The target is a bacterial integrase catalytic domain-containing protein.

Target sequence: MLERARFGDWEADLVIGAGQKQALVTINERVSRYSIIFHVPFKTAQAVGDALITLLKPFAHCVHTLTTDNGKEFAQHERIASALSADFFFAHPYASWERGANENMNGLIRQFFPKGMRFNCITDDDIALAMHRLNHRPRKCLGYRTPHQVFMEQLESYQHTVALQA

Starting nanobody, numbered sequentially along the chain: EVQLVESGGGLVQPGRSLTLSCAASGFTIEYRTMGWYRQAPGKQRELVALIFLLVTKYADSVKGRFTISRDNAKNSIYLQMNSLRPEDTALYYCAKQLDLGLFNTAGTEYYWGQGTQVTVSS

Predicted starting complex, target first:
């Protein structure tokens, strides 16, 4: 079952801007590097949990694990894990499973949403542009394929395998 | 300049099906909340369906009968309407959510298309 890298291991994080009530939830699939960025009006465990469940539930058959830092905004991890039928983990500071690109995800997000940026001025266009740029940019670690291409290929392959087993 | 153009409306008999289309220009729909609203004569505009990525939301009155979908390559959303009823008669609007957040319930602002008429009658 476990290969060196398998589709369905997800990572979530928070990006907090100036003003400190609002946040962006970032969700990343480790094989494809596919990113989802979603605004929450409050950086609370309830709002973050609701967003993660809502966004990932259509992918629940492809969500094996979800890993976050040990922030208070992820305190509802048992509810999230149950709703998605997935294992939830908190990353340690030294638990680096992939090199380079995964460690740099916060840096990539901050290129679009720098510290000091007024998050109360962020629009849906800003968030959509960020996701488009991240998911459609060729990555050296993907053999210069885009995260979108790899994600869709993996998702189709997963669906095809399930269909053959039925 | 955002533009939403609905099509596919018409006159149909009860129990039949119809597919509405909305072609968007001036923005890419891939990472936007898009949807359908409708307005019957003398009534307020009401939600029919919303879509963001693979997440959908439906009004209770259409759940199980209507299906929203998105085609990123054509920059379009669709509404498949099955088992149509006379009470589905309305002007159907394509909508782009302007507010942040997933399917906000209060204070949500939308950019609206011109609408396409659906009439369900014998």
């Amino acid at each position: 079952m476990l290969e060196r890298a398998r589709f369905g291991d997800w990572e979530a994080d928070l990006v907090i801007g100036a003003g400190q009530k609002q946040a962006l939830v970032t969700i990343n699939e480790r094989v494809s590097r596919y990113s989802i960025i979603f605004h929450v009006p409050f950086k609370t465990a309830q709002a973050v949990g609701d967003a993660l469940i809502t966004l990932l539930k259509p992918f629940a058959h492809c969500v094996h694990t979800l890993t976050t830092d040990n922030g208070k905004e992820f305190a509802q991890h048992e509810r999230i894990a149950s709703a998605l039928s997935a294992d939830f983990f908190f990353a340690h500071p030294y638990a680096s499973w992939e090199r380079g690109a995964n460690e740099n995800m916060n840096g990539l997000i901050r290129q679009f949403f720098p510290k000091g940026m007024r998050f109360n001025c962020i629009t849906d266009d800003d968030i959509a542009l960020a996701m488009h740029r991240l998911n459609h940019r060729p990555r050296k670690c993907l053999g210069y394929r885009t995260p979108h291409q790899v994600f869709m290929e993996q998702l189709e392959s997963y669906q095809h395998t399930v269909a053959l087993q039925a | 300049e955002v533009q939403l153009v609905e099509s596919g409306g018409g006159l149909v008999q009860p129990g039949r099906s119809l597919t509405l289309s909305c072609a968007a220009s001036g923005f890419t729909i891939e990472y936007r909340t898009m949807g359908w609203y409708r307005q019957a004569p003398g009534k307020q505009r009401e939600l029919v369906a919303l879509i963001f990525l693979l997440v959908t939301k439906y009004a209770d009155s259409v759940k199980g009968r209507f299906t929203i979908s998105r085609d990123n390559a054509k920059n379009s959303i669709y509404l498949q309407m099955n088992s149509l009823r006379p009470e589905d008669t309305a002007l159907y609007y394509c909508a782009k959510q302007l507010d942040l957040g997933l399917f906000n319930t209060a204070g949500t602002e939308y950019y609206w298309g011109q609408g396409t008429q659906v009439t369900v009658s014998s």

Every structure here is computed rather than measured, as is every rise, fall or lack of change in affinity.

## Mutant 1

Y31S+G101R has a strongly negative predicted effect. In the starting nanobody, the first parent sequence, Tyr31 of CDR1 lies against target Ala128, Met131 and His132 and hydrogen bonds to Asn135, while Gly101 of CDR3 only grazes target Phe38 and His39. The mutant has no reliable modelled binding mode. Serine probably cannot replace the ring's broad contact, although the bulky arginine may also contribute.

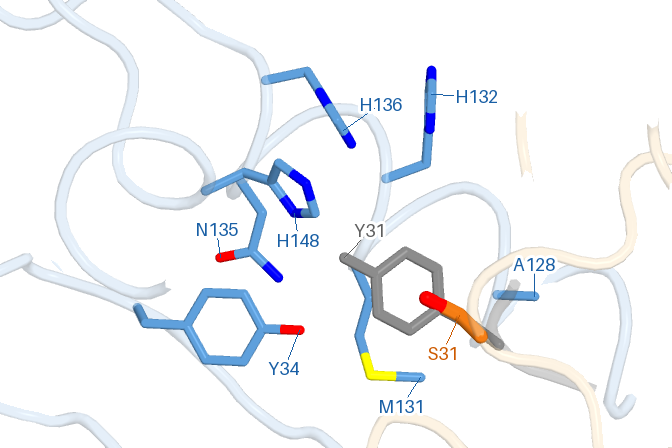
Y31S beside target Ala128, Met131, His132 and Asn135, with the old side chain gray, the new one orange and target residues blue. Throughout, dashed lines are the polar contacts of just the one model drawn; the text counts only contacts that most of the models share.

## Mutant 2

Predicted affinity is much lower for E30Q+V55Y. In the parent sequence, Glu30 of CDR1 hydrogen bonds to target His136, and Val55 of CDR2 nestles against target Thr54, Leu55 and Pro58. The mutant's placement is uncertain, but tyrosine may be too large for the valine's space.

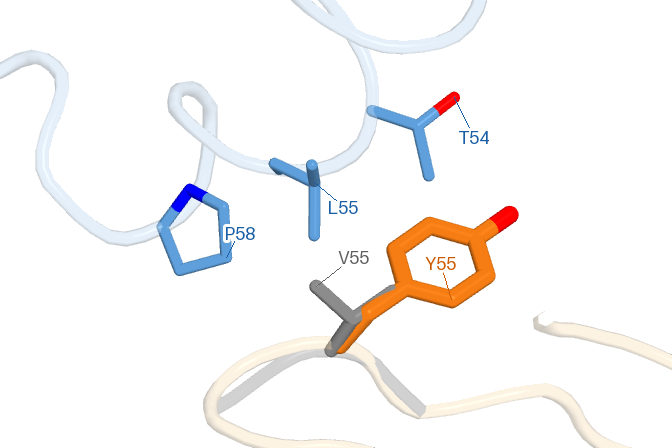
V55Y overlaid on the parent's pose, near target Thr54, Leu55 and Pro58.

## Mutant 3

With Y31N+L53N, predicted affinity falls steeply. The substitutions remove the binder's Tyr31 ring and its CDR2 Leu53, which touches target Ile36, and no dependable complex emerges. Small, polar asparagines are plausibly poor partners for target Met131 and Ile36.

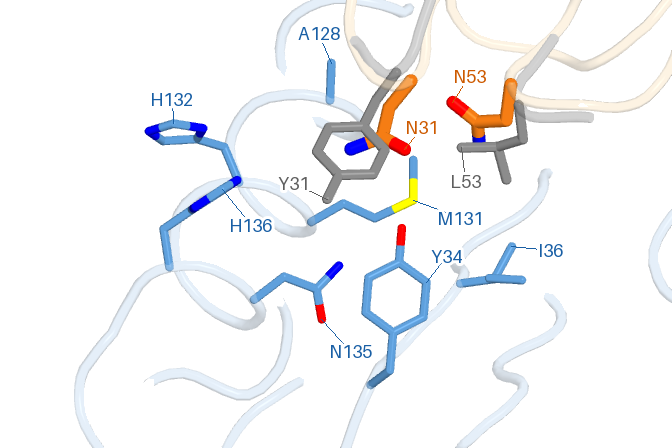
Y31N+L53N overlaid on the parent's pose, near target Ile36, Met131, His132 and Asn135.

## Mutant 4

The predicted effect of L100N+L102W, both in CDR3, is negative. Binder Leu100 contacts target His39, Ile122, Thr123 and Asp124; asparagine keeps only the His39 packing and adds a hydrogen bond to the Ile122 backbone. Tryptophan retains Leu102's contacts with target Phe38 and Thr54 and also reaches Ala51. These additions apparently fail to offset the reduced packing at position 100 and a lost salt bridge between binder Lys96 and target Asp124.

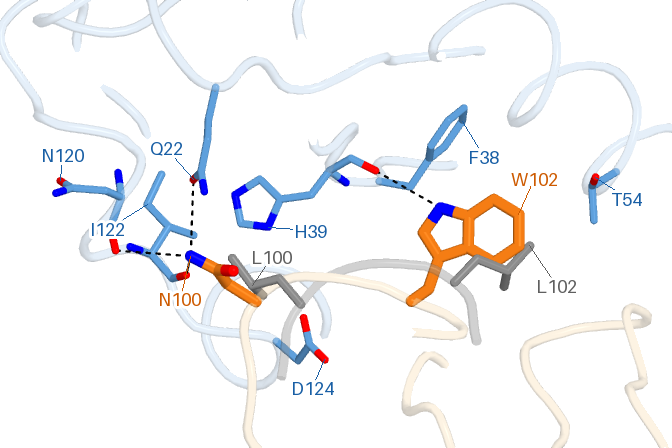
L100N+L102W with target Phe38, His39, Thr54, Ile122 and Asp124.

## Mutant 5

L54R+V55A, in CDR2, gives higher predicted affinity and becomes the parent sequence. Like the leucine before it, binder Arg54 rests on target Pro58 and Phe59, as its long hydrocarbon stem allows. Binder Ala55 keeps target Thr54 and Leu55 but gives up Pro58.

New packing appears between binder Tyr31, Phe52 and Phe103 and target Asn135, Met131 and Thr54, respectively, although binder Lys96 loses its salt bridge to target Asp124. The smaller alanine may let the loops settle more closely, but neither substitution is tested alone.

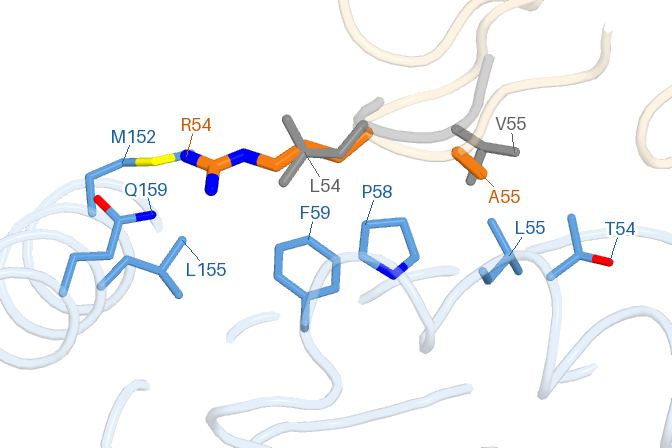
L54R+V55A with target Thr54, Leu55, Pro58 and Phe59.

## Mutant 6

Q97K+L98T leaves predicted affinity essentially unchanged and is not carried forward. Both CDR3 positions merely brush target Asp124, before and after. Binder Lys96 switches its salt bridge from target Asp125 to Asp124, which may be an even trade.

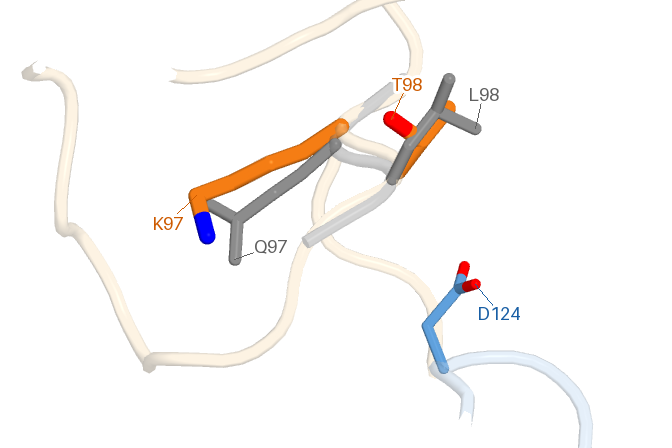
Q97K+L98T beside target Asp124.

## Mutant 7

For R54Q+L102I, predicted affinity is lower. Binder Gln54 still meets target Pro58 and Phe59. Leu102 in the current parent sequence sits against target Ala51, Thr54 and Leu55, and isoleucine exchanges Ala51 for Phe38. Binder Phe52, Ala55 and Leu100 also lose their respective contacts with target Met131, Leu55 and Ile122, suggesting a looser fit well beyond the substituted positions.

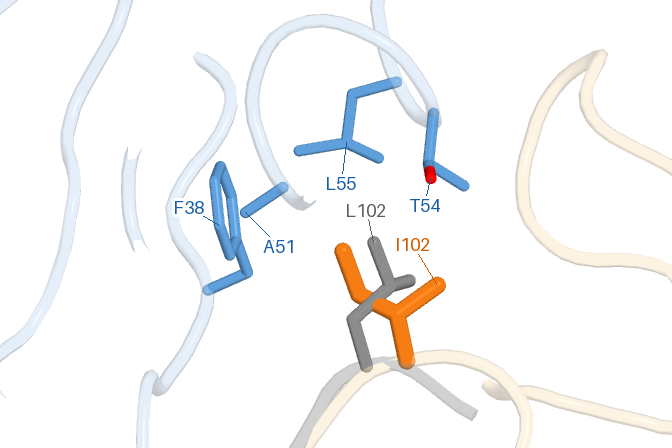
L102I among target Phe38, Ala51, Thr54 and Leu55.

## Mutant 8

G101I+L102R has a negative predicted effect. Where glycine hardly reaches target His39, binder Ile101 contacts target Pro41. Binder Arg102 leaves the target's Ala51, Thr54 and Leu55 patch for a salt bridge with Asp124. Charged groups must shed water to pair, so the new bridge may not repay the loss of leucine's packing.

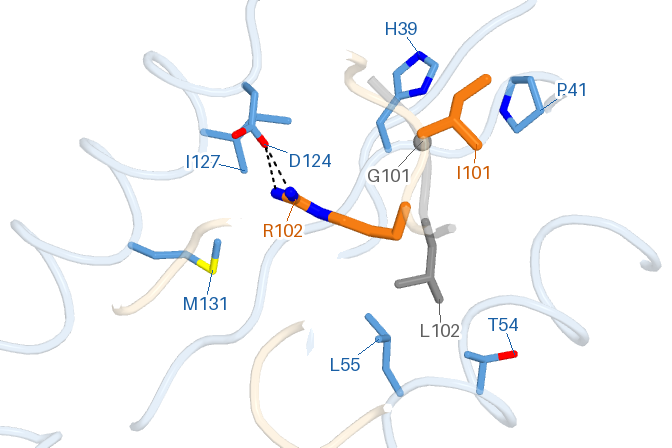
G101I+L102R with target Pro41, Thr54, Leu55 and Asp124.

## Mutant 9

R32N+L102Y lowers predicted affinity sharply. In the parent sequence, Arg32 of CDR1 forms a salt bridge with target Asp125 and touches Ala128. No trustworthy arrangement is found for the mutant. Asparagine cannot supply that charge, and tyrosine may fit poorly where Leu102 meets target Ala51, Thr54 and Leu55.

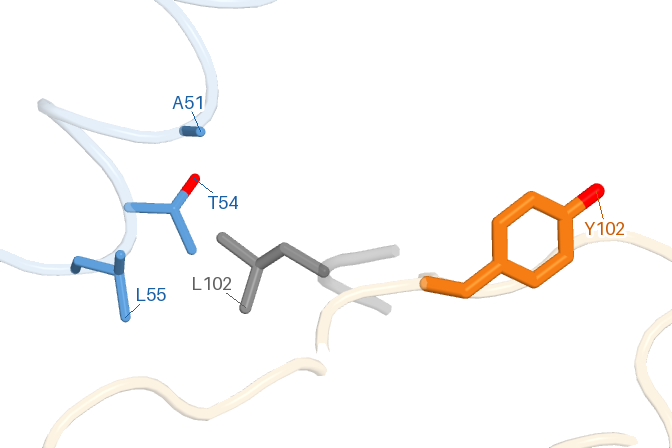
L102Y overlaid on the parent's pose, near target Ala51, Thr54 and Leu55.

## Mutant 10

The predicted effect of R32F+A55R is strongly negative. The mutant cannot be placed reliably, so any explanation rests on the old contacts. Phenylalanine removes a charge facing target Asp125, while arginine may crowd target Thr54 and Leu55, as suspected for tyrosine in mutant 2.

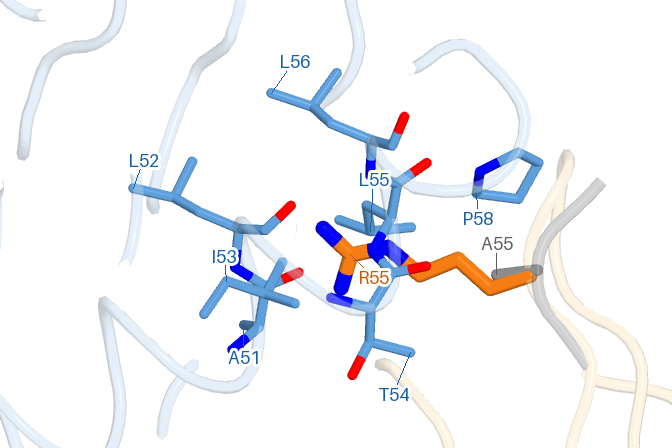
A55R overlaid on the parent's pose, near target Thr54, Leu55 and Pro58.

## Mutant 11

Y31R+L102Q yields far lower predicted affinity, with no convincing binding mode. Flexible, charged arginine probably cannot reproduce the fit of binder Tyr31 against the target helix bearing Met131 and His132. Glutamine also puts a polar amide where binder Leu102 covers target Ala51 and Leu55.

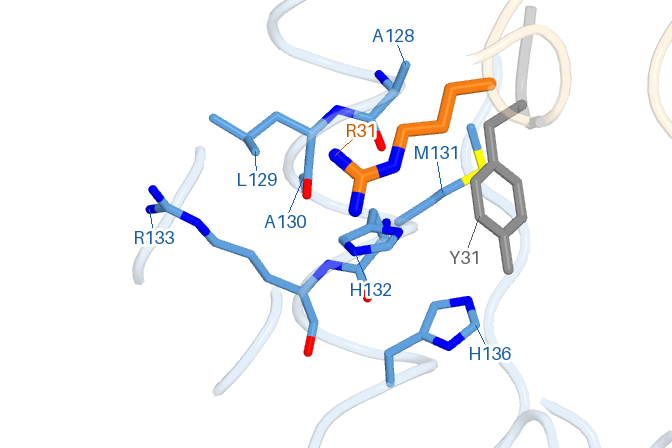
Y31R overlaid on the parent's pose, near target Ala128, Met131, His132 and His136.

## Mutant 12

For L98T+A-chain-neighbouring L100A, the predicted effect is positive, and L98T+L100A joins R54 and A55 in the parent sequence. Binder Leu98 scarcely reaches target Asp124, whereas Thr98 makes a backbone-to-backbone hydrogen bond with it. Binder Ala100 keeps leucine's contacts with target His39, Ile122 and Thr123 but releases Asp124. In CDR1, Glu30 moves its hydrogen bond from target His136 to His148, and binder Tyr31 gains packing and a hydrogen bond with target His136.

The smaller residue at 100 may let the CDR3 backbone approach the target. L98T makes no such bond alongside Q97K in mutant 6, which suggests that context matters.

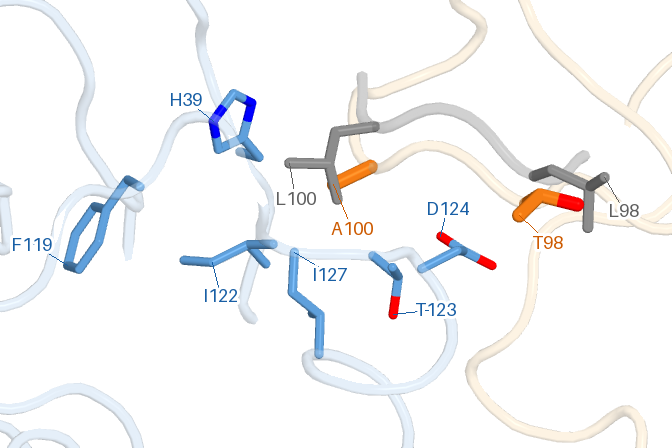
L98T+L100A with target His39, Ile122, Thr123 and Asp124.

## Mutant 13

R54L+D99R has a neutral predicted effect, so the parent sequence stays. Binder Arg54 by now touches target Leu155 as well as Pro58 and Phe59; leucine keeps the latter pair. Position 99 of CDR3 remains at the fringe near target Asp124 despite its reversed charge, and binder Ala100 gains a backbone hydrogen bond with target Ile122. Arginine thus seems dispensable at 54, at least in this combination.

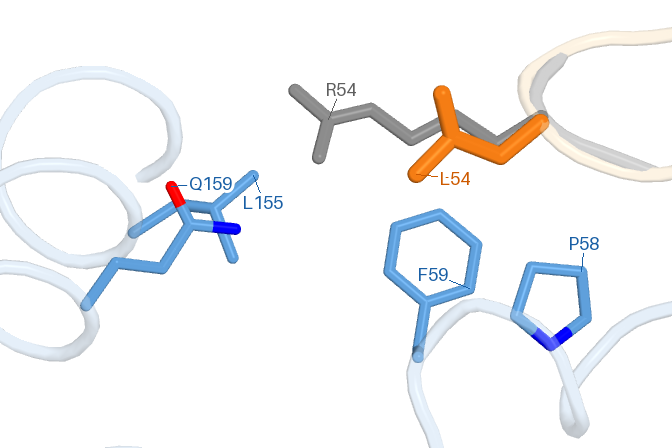
R54L with target Pro58, Phe59, Leu155 and Gln159.

## Mutant 14

Predicted affinity drops with D99K+A100L. Binder Lys99, like aspartate, only skims target Asp124. The restored Leu100 adds target Ile127 to alanine's contacts, and binder Glu30 regains its bond to target His136. However, binder Thr33 loses a backbone hydrogen bond to target Asp124, and binder Arg54 loses target Leu155. Extra bulk at 100 may shift the other loops unfavorably.

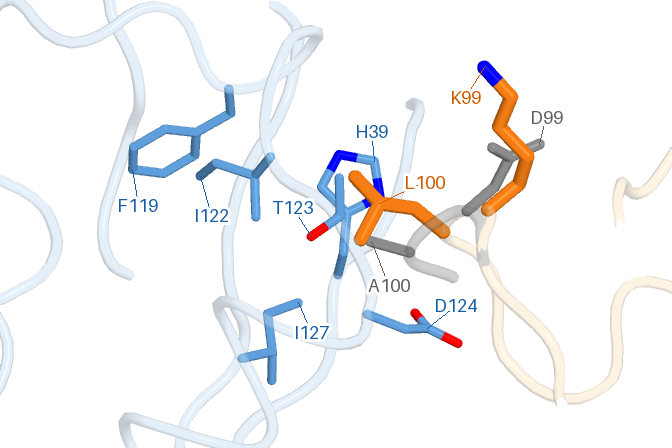
D99K+A100L with target His39, Ile122, Asp124 and Ile127.

## Mutant 15

E30Y+R54P has a large negative predicted effect and leaves the binding geometry unresolved. Tyrosine replaces the glutamate that bonds to target His148. Proline restricts the CDR2 backbone and probably cannot span target Pro58, Phe59 and Leu155 as arginine does. Either change could be responsible.

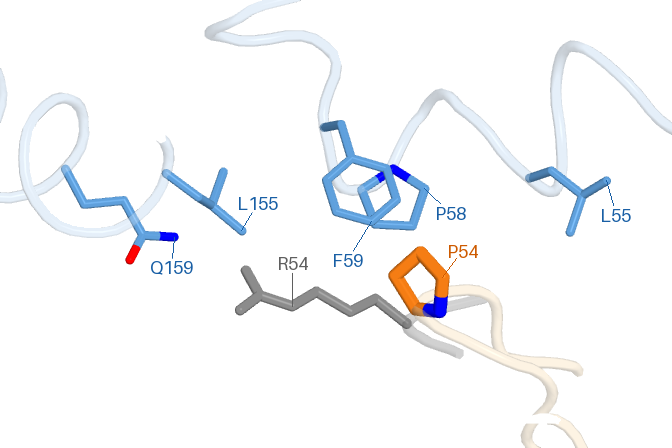
R54P overlaid on the parent's pose, near target Pro58, Phe59 and Leu155.

## Mutant 16

With R54Y+Q97S, predicted affinity is lower. Binder Tyr54 holds target Pro58 and Phe59 but not Leu155, and position 97 stays peripheral to target Asp124. Binder Arg32 and Lys96 gain salt bridges to that aspartate, while Thr33 loses its backbone bond to it. The contacts do not clearly explain the decline, since mutant 13 loses target Leu155 without a net cost.

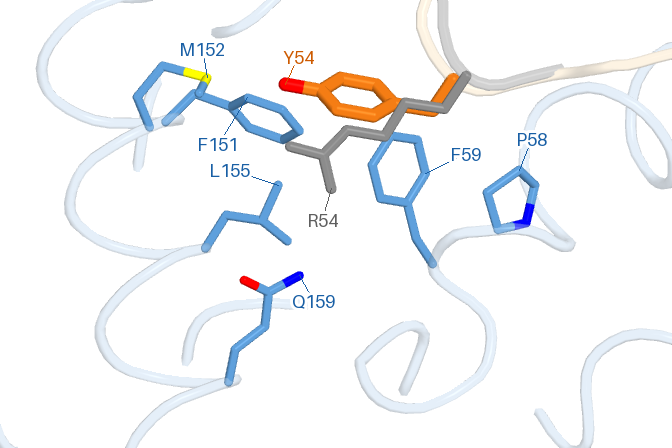
R54Y with target Pro58, Phe59 and Leu155.

## Mutant 17

T33P+A100D gives much lower predicted affinity, and no credible complex is modelled. In the parent sequence, Thr33 of CDR1 bonds through its backbone to target Asp124, and proline lacks the amide hydrogen to do so. Aspartate, replacing the alanine beside target His39, Ile122 and Thr123, may also be repelled by Asp124.

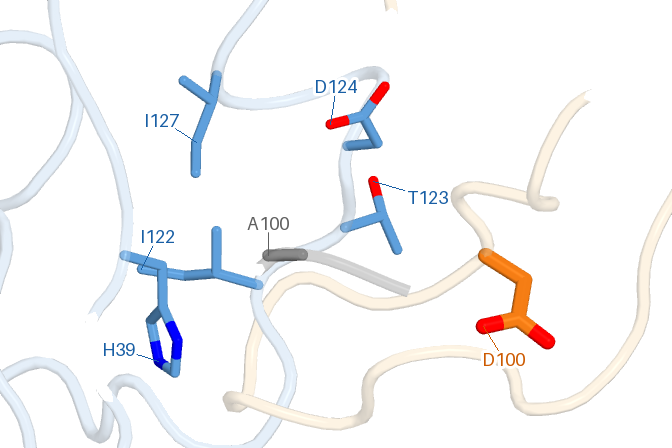
A100D overlaid on the parent's pose, near target His39, Ile122, Thr123 and Asp124.

## The final design

The best design is mutant 12, which carries L54R+V55A+L98T+L100A. Its predicted affinity is far higher than the starting nanobody's, and its interface is modelled with confidence.

Final sequence: EVQLVESGGGLVQPGRSLTLSCAASGFTIEYRTMGWYRQAPGKQRELVALIFLRATKYADSVKGRFTISRDNAKNSIYLQMNSLRPEDTALYYCAKQTDAGLFNTAGTEYYWGQGTQVTVSS

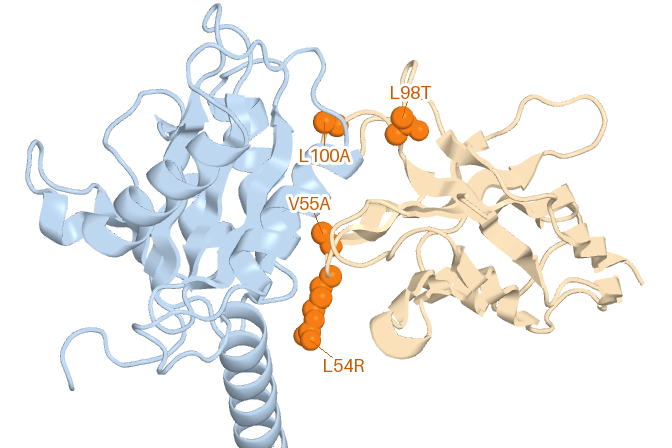
The final complex, with the target pale blue, the binder pale orange and the side chains of L54R+V55A+L98T+L100A as orange spheres.

## What the predictions favor

Because substitutions come in pairs, preferences at single positions are inferences. In CDR1, the predictions favor Tyr31, whose ring lies along the target helix from Ala128 to His136 and which hydrogen bonds to Asn135 and His136. They also favor keeping binder Glu30 near target His148, the positive charges of binder Arg32 and CDR3's Lys96 opposite target Asp125, and backbones at 33 and 98 free to bond with target Asp124.

In CDR2, hydrophobic Phe52 and Leu53 cover target Leu55, Met131 and Ile36, while arginine or leucine at binder position 54 suits target Pro58 and Phe59. Small side chains are favored at binder positions 55 and 100, and leucine at 102 against target Ala51, Thr54 and Leu55. Binder positions 97 and 99 make little direct contact.

The predictions argue against replacing binder Tyr31, Arg32 or Leu102, and against bulk at 55, an acid at 100 or proline at 33 or 54. A new salt bridge appears to be a poor trade when it costs close packing or a backbone hydrogen bond.